The starting design was an antibody Fv set against a methylated-DNA--[protein]-cysteine S-methyltransferase, a DNA repair protein, from a Deltaproteobacteria bacterium.

The target sequence: MTRYQSKVNFPPIAGIEIEVSKLGLRRLILLPGEYFKKYKLSGSRTTLADNWCDKLDLVLEVETQLLEYLEGRRRSFSIPLDLDIGTDFQKRVWGILQEIPYGCYSTYKEIAKKAGKPHAARAVGNACAANPIPIIIPCHRVIRTDGRLGGYTSCVNAKKALLMLEGAI

The starting Fv: VH: QVQLVQSGAEVKKPGASVKVSCKASGYDFTNLDMNWVRQAPGQGLEWIGWIDREDSETKYNEKFKGRVTMTRDTSISTAYMELSRLRSDDTAVYYCATEIWIYYINDDYWGQGTLVTVSS VL: DIQMTQSPSSLSASVGDRVTITCKASQNIDDVLAWFQQKPGKAPKALIYSAKRLQSGVPSRFSGSGSGTDFTLTISSLQPEDFATYYCQQQLSDSHTFGQGTKLEIK

Computed backbone of the complex, before any changes:
Amino acid sequence: MTRYQSKVNFPPIAGIEIEVSKLGLRRLILLPGEYFKKYKLSGSRTTLADNWCDKLDLVLEVETQLLEYLEGRRRSFSIPLDLDIGTDFQKRVWGILQEIPYGCYSTYKEIAKKAGKPHAARAVGNACAANPIPIIIPCHRVIRTDGRLGGYTSCVNAKKALLMLEGAI
Amino acid sequence: QVQLVQSGAEVKKPGASVKVSCKASGYDFTNLDMNWVRQAPGQGLEWIGWIDREDSETKYNEKFKGRVTMTRDTSISTAYMELSRLRSDDTAVYYCATEIWIYYINDDYWGQGTLVTVSS
Amino acid sequence: DIQMTQSPSSLSASVGDRVTITCKASQNIDDVLAWFQQKPGKAPKALIYSAKRLQSGVPSRFSGSGSGTDFTLTISSLQPEDFATYYCQQQLSDSHTFGQGTKLEIK
Repeated sequence: MTRYQSKVNFPPIAGIEIEVSKLGLRRLILLPGEYFKKYKLSGSRTTLADNWCDKLDLVLEVETQLLEYLEGRRRSFSIPLDLDIGTDFQKRVWGILQEIPYGCYSTYKEIAKKAGKPHAARAVGNACAANPIPIIIPCHRVIRTDGRLGGYTSCVNAKKALLMLEGAI
Repeated sequence: QVQLVQSGAEVKKPGASVKVSCKASGYDFTNLDMNWVRQAPGQGLEWIGWIDREDSETKYNEKFKGRVTMTRDTSISTAYMELSRLRSDDTAVYYCATEIWIYYINDDYWGQGTLVTVSS
Repeated sequence: DIQMTQSPSSLSASVGDRVTITCKASQNIDDVLAWFQQKPGKAPKALIYSAKRLQSGVPSRFSGSGSGTDFTLTISSLQPEDFATYYCQQQLSDSHTFGQGTKLEIK
């Protein structure tokens, strides 16, 4: 398992933590400014679990694509994902989330319908909250039926900023 | 660590109302959905409903619709369940419960229960 | 509403036995099912979430399996503290429902 932290400039997101496995990108954490300042990370890189060139290449590719996206220069990702930790229902929901285009949004109710479970909007919301790879699995593109952004979508409440970057709101 | 502490036992007459409280600590209350579950003596668990952490939207078991009201007061980290027009078969232990998702991991917390006795 | 049917409603077993409790949903709920343990006079405690995932602190002798409509809770080697009532709950639909419970007694 290889972990890597990088500084970014996209308020409220101040940093990212990237964790990869042999199968791909496993976890992405969006770090707020107060968290980043509290732990005082020097430079862009803090920890690598091993010296494997392929794992370092994947980490740097993930960092590159995320920075391009946050700078408004990328709209889609070509990163292999490791979602083995997800339940069958979670992986079904996360797969449907990945179909939501850049600059668009869907509702929890519509995702539930696409999952074949039209009365499961809250279970979909829980699956969105459990998303291990925000941005790349675009849980920020899911809102409530009444048009509210909804509550928690990741460890960092960056949902509004990401939707504004994409021009969806 | 999340802790849910409920109000004390109540004795009510048929036709009255009861309001049970559930005070949360050890976690940000504004991020807690609250479920209410009851258990009549010698019987199984029965889901009553939930109240949403963000906008206080509610969903009630149809059995209780029209008689149950769930509310919350974020300033004192407390959720409430009020049941009106009580009947003797509403005698039960009433629980508040919440679950928290951190990443893909689920955590589950319950209050100690509140015995409500409805007798004539 | 999605109905949950547990089987058996009660059983007796000895310490060291392998115990199996089943739960059937009236509709497909994928793996969105929890198992709870309740001892007399106590609040329920979650053992299993998402059909097969152990809650933190739950002994590995407990396991869950199943998807869709048929689910199983297994205790591989029964211990004295495992004598309790067990409930499944579907959490897929917004209107949650419990099974009727399975009482596990010592004998």

Numbering runs sequentially along each chain. Binder residues are marked heavy or light, and all others belong to the target. Nothing was measured in a laboratory: every structure and every effect on binding was computed.

The light chain sat over the stretch from Ile85 to Arg92 and reached Lys117. Acidic heavy-chain residues faced Arg122 and Arg144, while the aromatics of CDR-H3 lay against Ile85, Ala130 and Pro132. Each trial was compared with the best design so far, the template.

Trial 1 was light D31S. Light Asp31 had hydrogen-bonded to the backbone of Asp88 and Phe89, despite lying against the like charge of Asp88. Bearing this swap, the binder was predicted to bind far less strongly. It could not be placed reliably on the target. Serine removed the charge conflict, but was probably too short to replace the carboxylate's grip on the backbone.

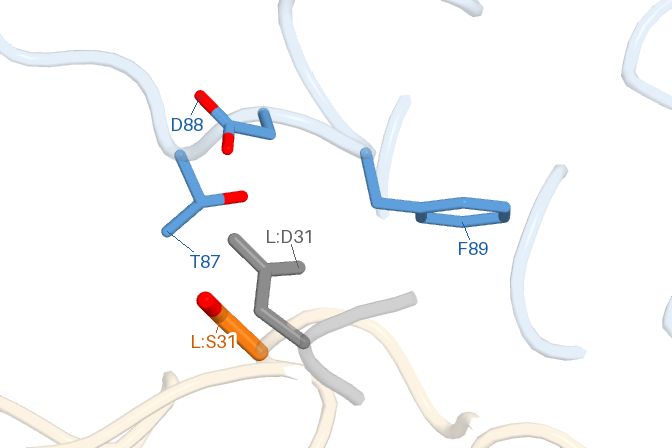
Light D31S near Thr87, Asp88 and Phe89, with the old side chain gray, the new one orange and target residues blue. These views use one predicted model apiece and draw its polar contacts as dashes; the text follows the consensus of the predictions, so the two can differ.

Trial 2 combined heavy D52Q + light V32I. Heavy Asp52 had formed a salt bridge with Arg122, and light Val32 had rested on Phe89. Seemingly, predicted affinity was about the same, so the template stayed. Heavy Gln52 only grazed Arg144, light Ile32 still met Phe89, and light Ser50 and light Asp94 lost their contacts. That salt bridge looked dispensable, at least in this pairing.

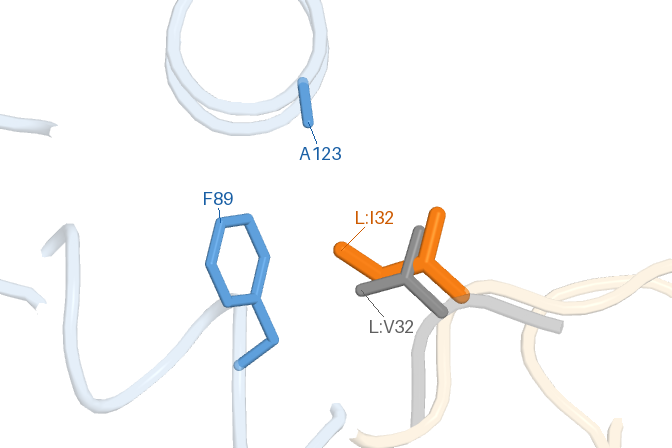
Light V32I with Phe89 and Ala123.

Trial 3, heavy D52Y + light D94E, altered the same bridge and light Asp94's hydrogen bond to the Arg122 backbone. Set against the template, modelled binding was much the same, and neither swap was kept. Heavy Tyr52 leaned on Arg122, while light Glu94 just brushed His119. An aromatic ring against arginine may have offset the lost polar contacts.

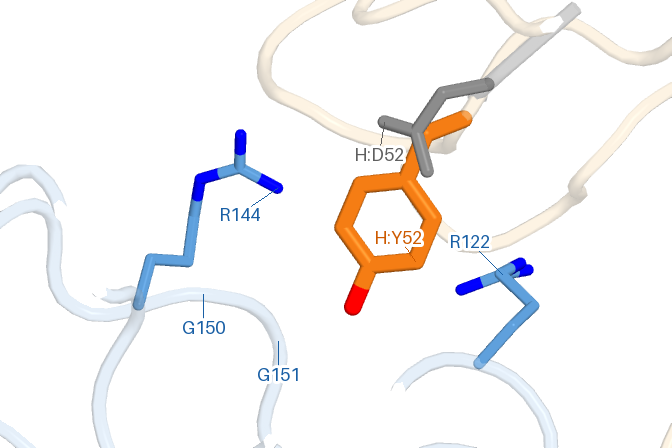
Heavy D52Y with Arg122, Arg144, Gly150 and Gly151.

Trial 4 was heavy N31L + light D30I. Heavy Asn31 had no steady contact, whereas light Asp30 touched Phe89 and formed salt bridges with Arg92 and Lys117. With these swaps, predicted affinity rose, and the variant became the template. Heavy Leu31 stayed clear of the target, but light Ile30 nestled among Asp88, Phe89, Arg92 and Lys117. Arginine and lysine have long hydrocarbon stems, so nonpolar packing may have suited this spot better than charge pairing, though neither swap was tested alone.

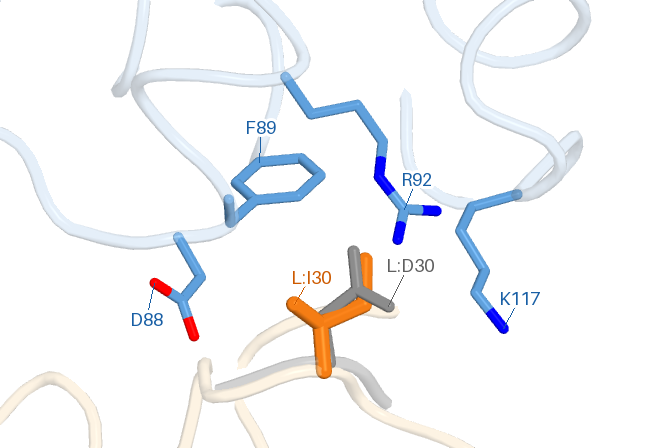
Light D30I among Asp88, Phe89, Arg92 and Lys117.

Trial 5, light D31N + S50L, changed the aspartate holding the Asp88 and Phe89 backbone, along with a serine resting on Thr87. The variant was predicted to be a far weaker binder, and no dependable pose emerged. Asparagine matches aspartate in size but trades an acceptor oxygen for a donor, which may have spoiled the backbone bonds. Leucine could also have crowded Thr87.

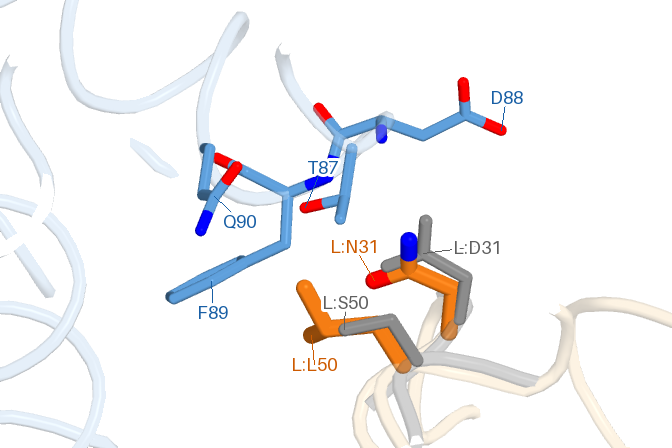
Light D31N + S50L laid onto the earlier design's pose, with Thr87, Asp88, Phe89 and Gln90.

Trial 6 took the same positions, with their backbone bonds and Thr87 contact, to light D31E + S50Y. The computed verdict was a greatly impaired binder, again without a trustworthy placement. Glutamate kept the charge but lengthened the reach, and tyrosine added considerable bulk. Either could have been responsible.

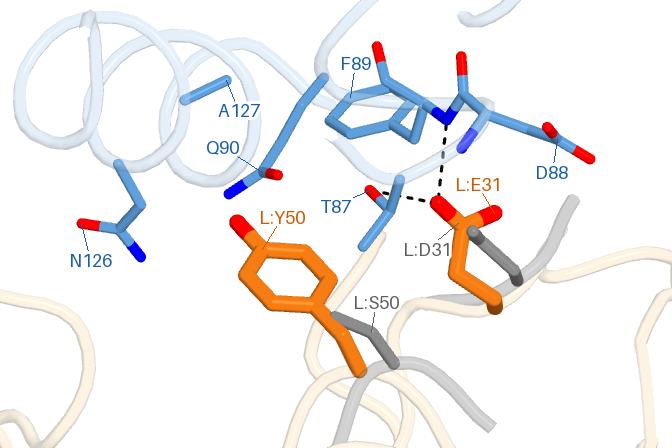
Light D31E + S50Y with Thr87, Asp88, Phe89, Gln90, Asn126 and Ala127.

Trial 7 paired heavy R53T + light D31N. Heavy Arg53 made no lasting contact in the template, while light Asp31 held the backbone at Asp88 and Phe89. Carrying both swaps, the binder was expected to bind far less strongly, and its position was uncertain. Light Ser50 was untouched this time, which strengthened the suspicion that light Asp31 itself was needed.

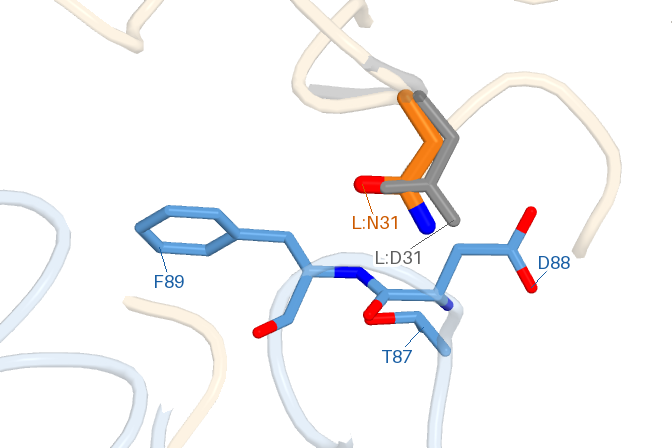
Light D31N laid onto the earlier design's pose, with Thr87, Asp88 and Phe89.

Trial 8 was light V32L + S50L, at residues touching Phe89 and Thr87 respectively. Predicted affinity appeared far lower than the template's. No convincing complex formed, even with light Asp31 intact. The snug fit here may have left no room for one or both leucines. Isoleucine, tolerated earlier at light position 32, shares valine's branching near the backbone, which leucine lacks.

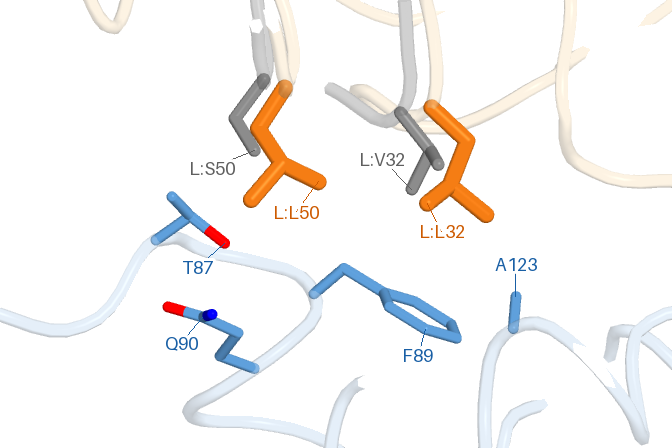
Light V32L + S50L with Thr87, Phe89, Gln90 and Ala123.

Trial 9 tried heavy I102F + Y103F. Heavy Ile102 had no regular partner, while heavy Tyr103 lay across Arg27, Ile85, Ala130 and Pro132. Beside the template, modelled binding was essentially indistinguishable, and the swaps were dropped. Heavy Phe102 found no partner either, and heavy Phe103 retained only Arg27. The tyrosine's wider contacts apparently added little.

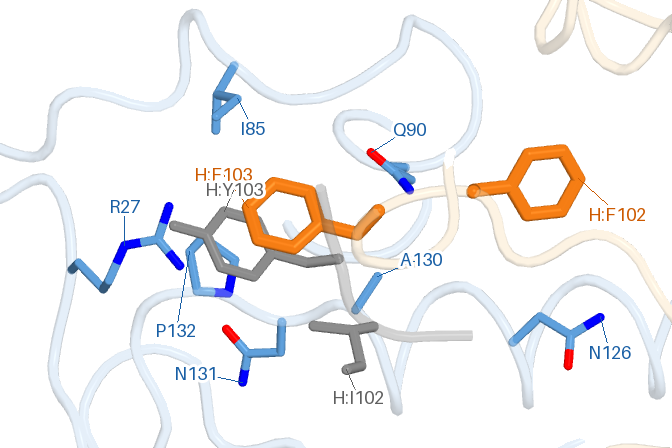
Heavy I102F + Y103F with Arg27, Ile85, Gln90, Asn126, Ala130, Asn131 and Pro132.

Trial 10, heavy W50Y + Y103L, replaced that same tyrosine and a tryptophan lying against Arg122. Predicted affinity held roughly steady, leaving the template in place. Heavy Tyr50 still met Arg122 and heavy Leu103 met Arg27, although heavy Glu57 lost its salt bridge to Arg144. A smaller ring seemed adequate at the first site, and a nonaromatic side chain at the second.

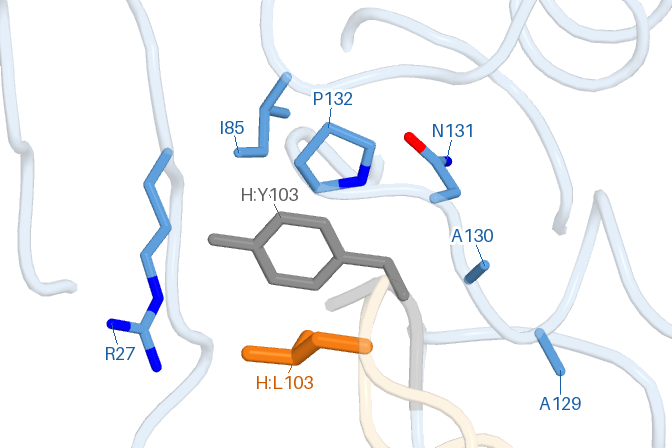
Heavy Y103L with Arg27, Ile85, Ala129, Ala130, Asn131 and Pro132.

Trial 11 was heavy D52E + E54D. In the template, heavy Asp52 now paired with Arg144, while heavy Glu54 touched Gly150 and hydrogen-bonded to the Gly151 backbone. The variant was computed to be a stronger binder and became the template. Both new residues kept the same partners, so the contacts did not explain the gain. Exchanging side-chain lengths may have let the acids sit with less strain.

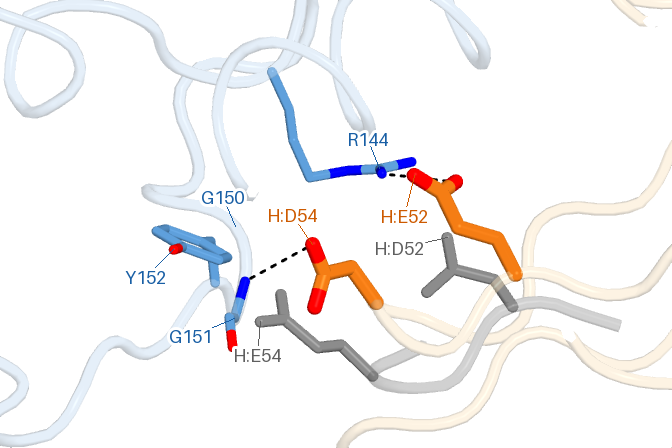
Heavy D52E + E54D with Arg144, Gly150, Gly151 and Tyr152.

Trial 12 combined heavy D54E + light I30Y. Heavy Asp54 had met Gly150 and Gly151, and light Ile30 had sat among Asp88, Phe89, Arg92 and Lys117. The predicted verdict was an impaired binder, so the template stood. Heavy Glu54 kept its backbone bond. Light Tyr30 lost Asp88 but gained hydrogen bonds to Arg92 and the Ala115 backbone. Those bonds evidently did not suffice, perhaps because the ring fitted less well or the longer acid sat awkwardly beside heavy Glu52.

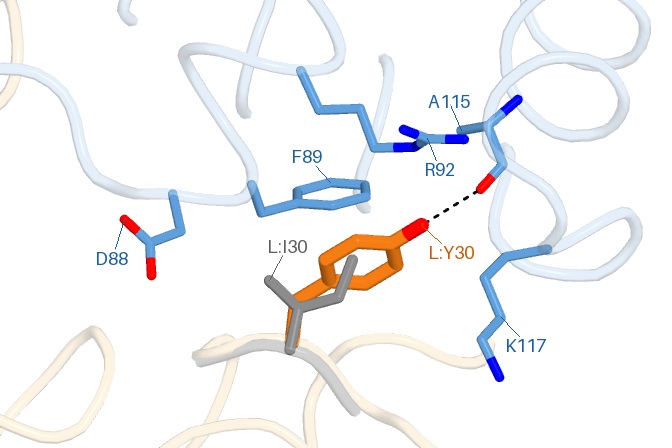
Light I30Y with Asp88, Phe89, Arg92, Ala115 and Lys117.

Trial 13 was light S50D + L92T. Light Ser50 had touched Thr87, and light Leu92 had lain against Phe89, Lys117 and Ala120. So modified, the binder was predicted to bind far less strongly, with no reliable docking. Threonine may have left a nonpolar niche underfilled, or the new aspartate may have brought unwelcome charge toward Asp88.

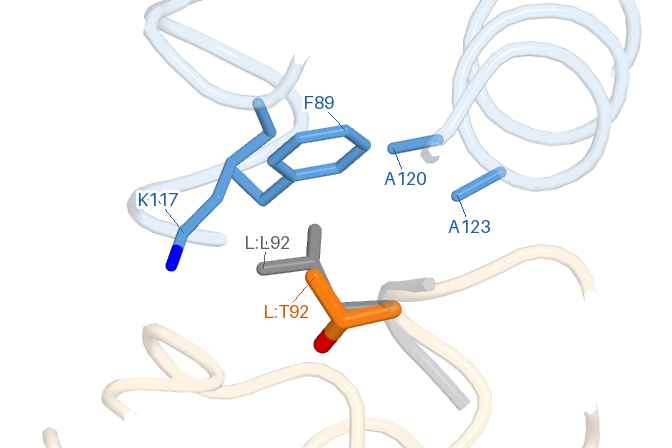
Light L92T with Phe89, Lys117, Ala120 and Ala123.

Trial 14 made a single swap, heavy D108S, at a CDR-H3 residue with no steady target contact. Seemingly, predicted affinity was higher, and this variant became the template. Heavy Ser108 did not reach the target either. Elsewhere, heavy Leu31 now touched Val156 and heavy Asp33 hydrogen-bonded to and rested against Tyr152, while heavy Asp55 lost its bridge to Arg144. The effect was presumably indirect, perhaps a shift in how the heavy-chain loops settled.

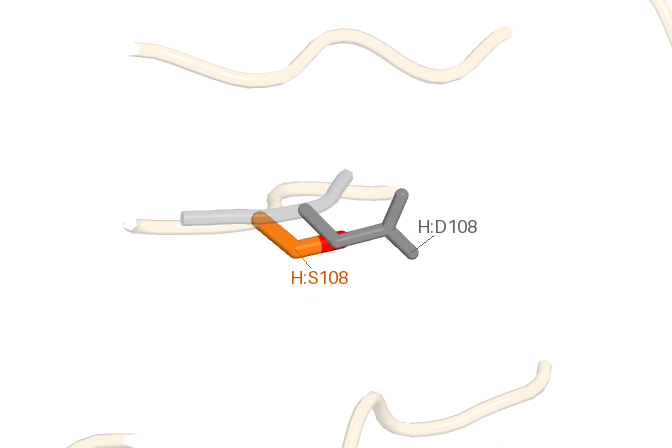
Heavy D108S, with no target residue close enough to be drawn.

That design was the best overall, carrying heavy N31L + D52E + E54D + D108S and light D30I. It had a confidently modelled interface and was predicted to bind far better than the starting design.

Its sequence: VH: QVQLVQSGAEVKKPGASVKVSCKASGYDFTLLDMNWVRQAPGQGLEWIGWIERDDSETKYNEKFKGRVTMTRDTSISTAYMELSRLRSDDTAVYYCATEIWIYYINDSYWGQGTLVTVSS VL: DIQMTQSPSSLSASVGDRVTITCKASQNIIDVLAWFQQKPGKAPKALIYSAKRLQSGVPSRFSGSGSGTDFTLTISSLQPEDFATYYCQQQLSDSHTFGQGTKLEIK

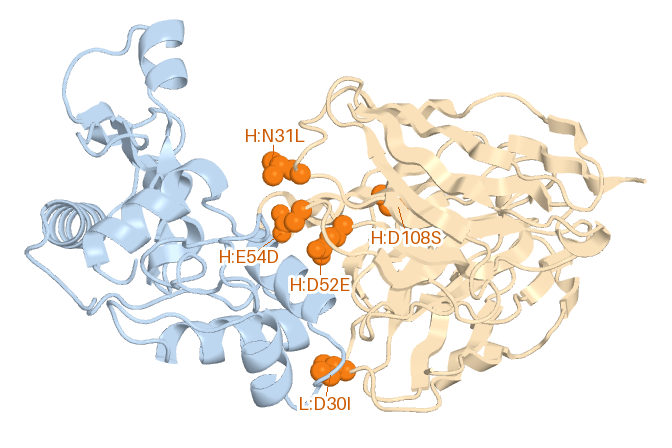
The whole final complex, target pale blue and binder pale orange, with side chains that differ from the start as orange spheres.

What did this target want? Above all, the predictions favored a close light-chain fit around Thr87 to Phe89. That meant aspartate at light 31 to hold the backbone, despite the neighboring negative charge, and isoleucine at light 30 against Phe89, Arg92 and Lys117. They also favored valine or isoleucine at light 32 and retaining light Ser50 and light Leu92, though these positions were only changed alongside others.

On the heavy chain, they favored acids facing the arginines: heavy Asp33 at Arg122, and heavy Glu52 with heavy Asp54 at Arg144. An aromatic at heavy 50 suited Arg122, heavy 103 accepted other hydrophobic residues, and serine was preferred to aspartate at heavy 108. The predictions argued for avoiding any replacement of light Asp31, added bulk or charge at light 50, and the assumption that more salt bridges or hydrogen bonds make a better binder.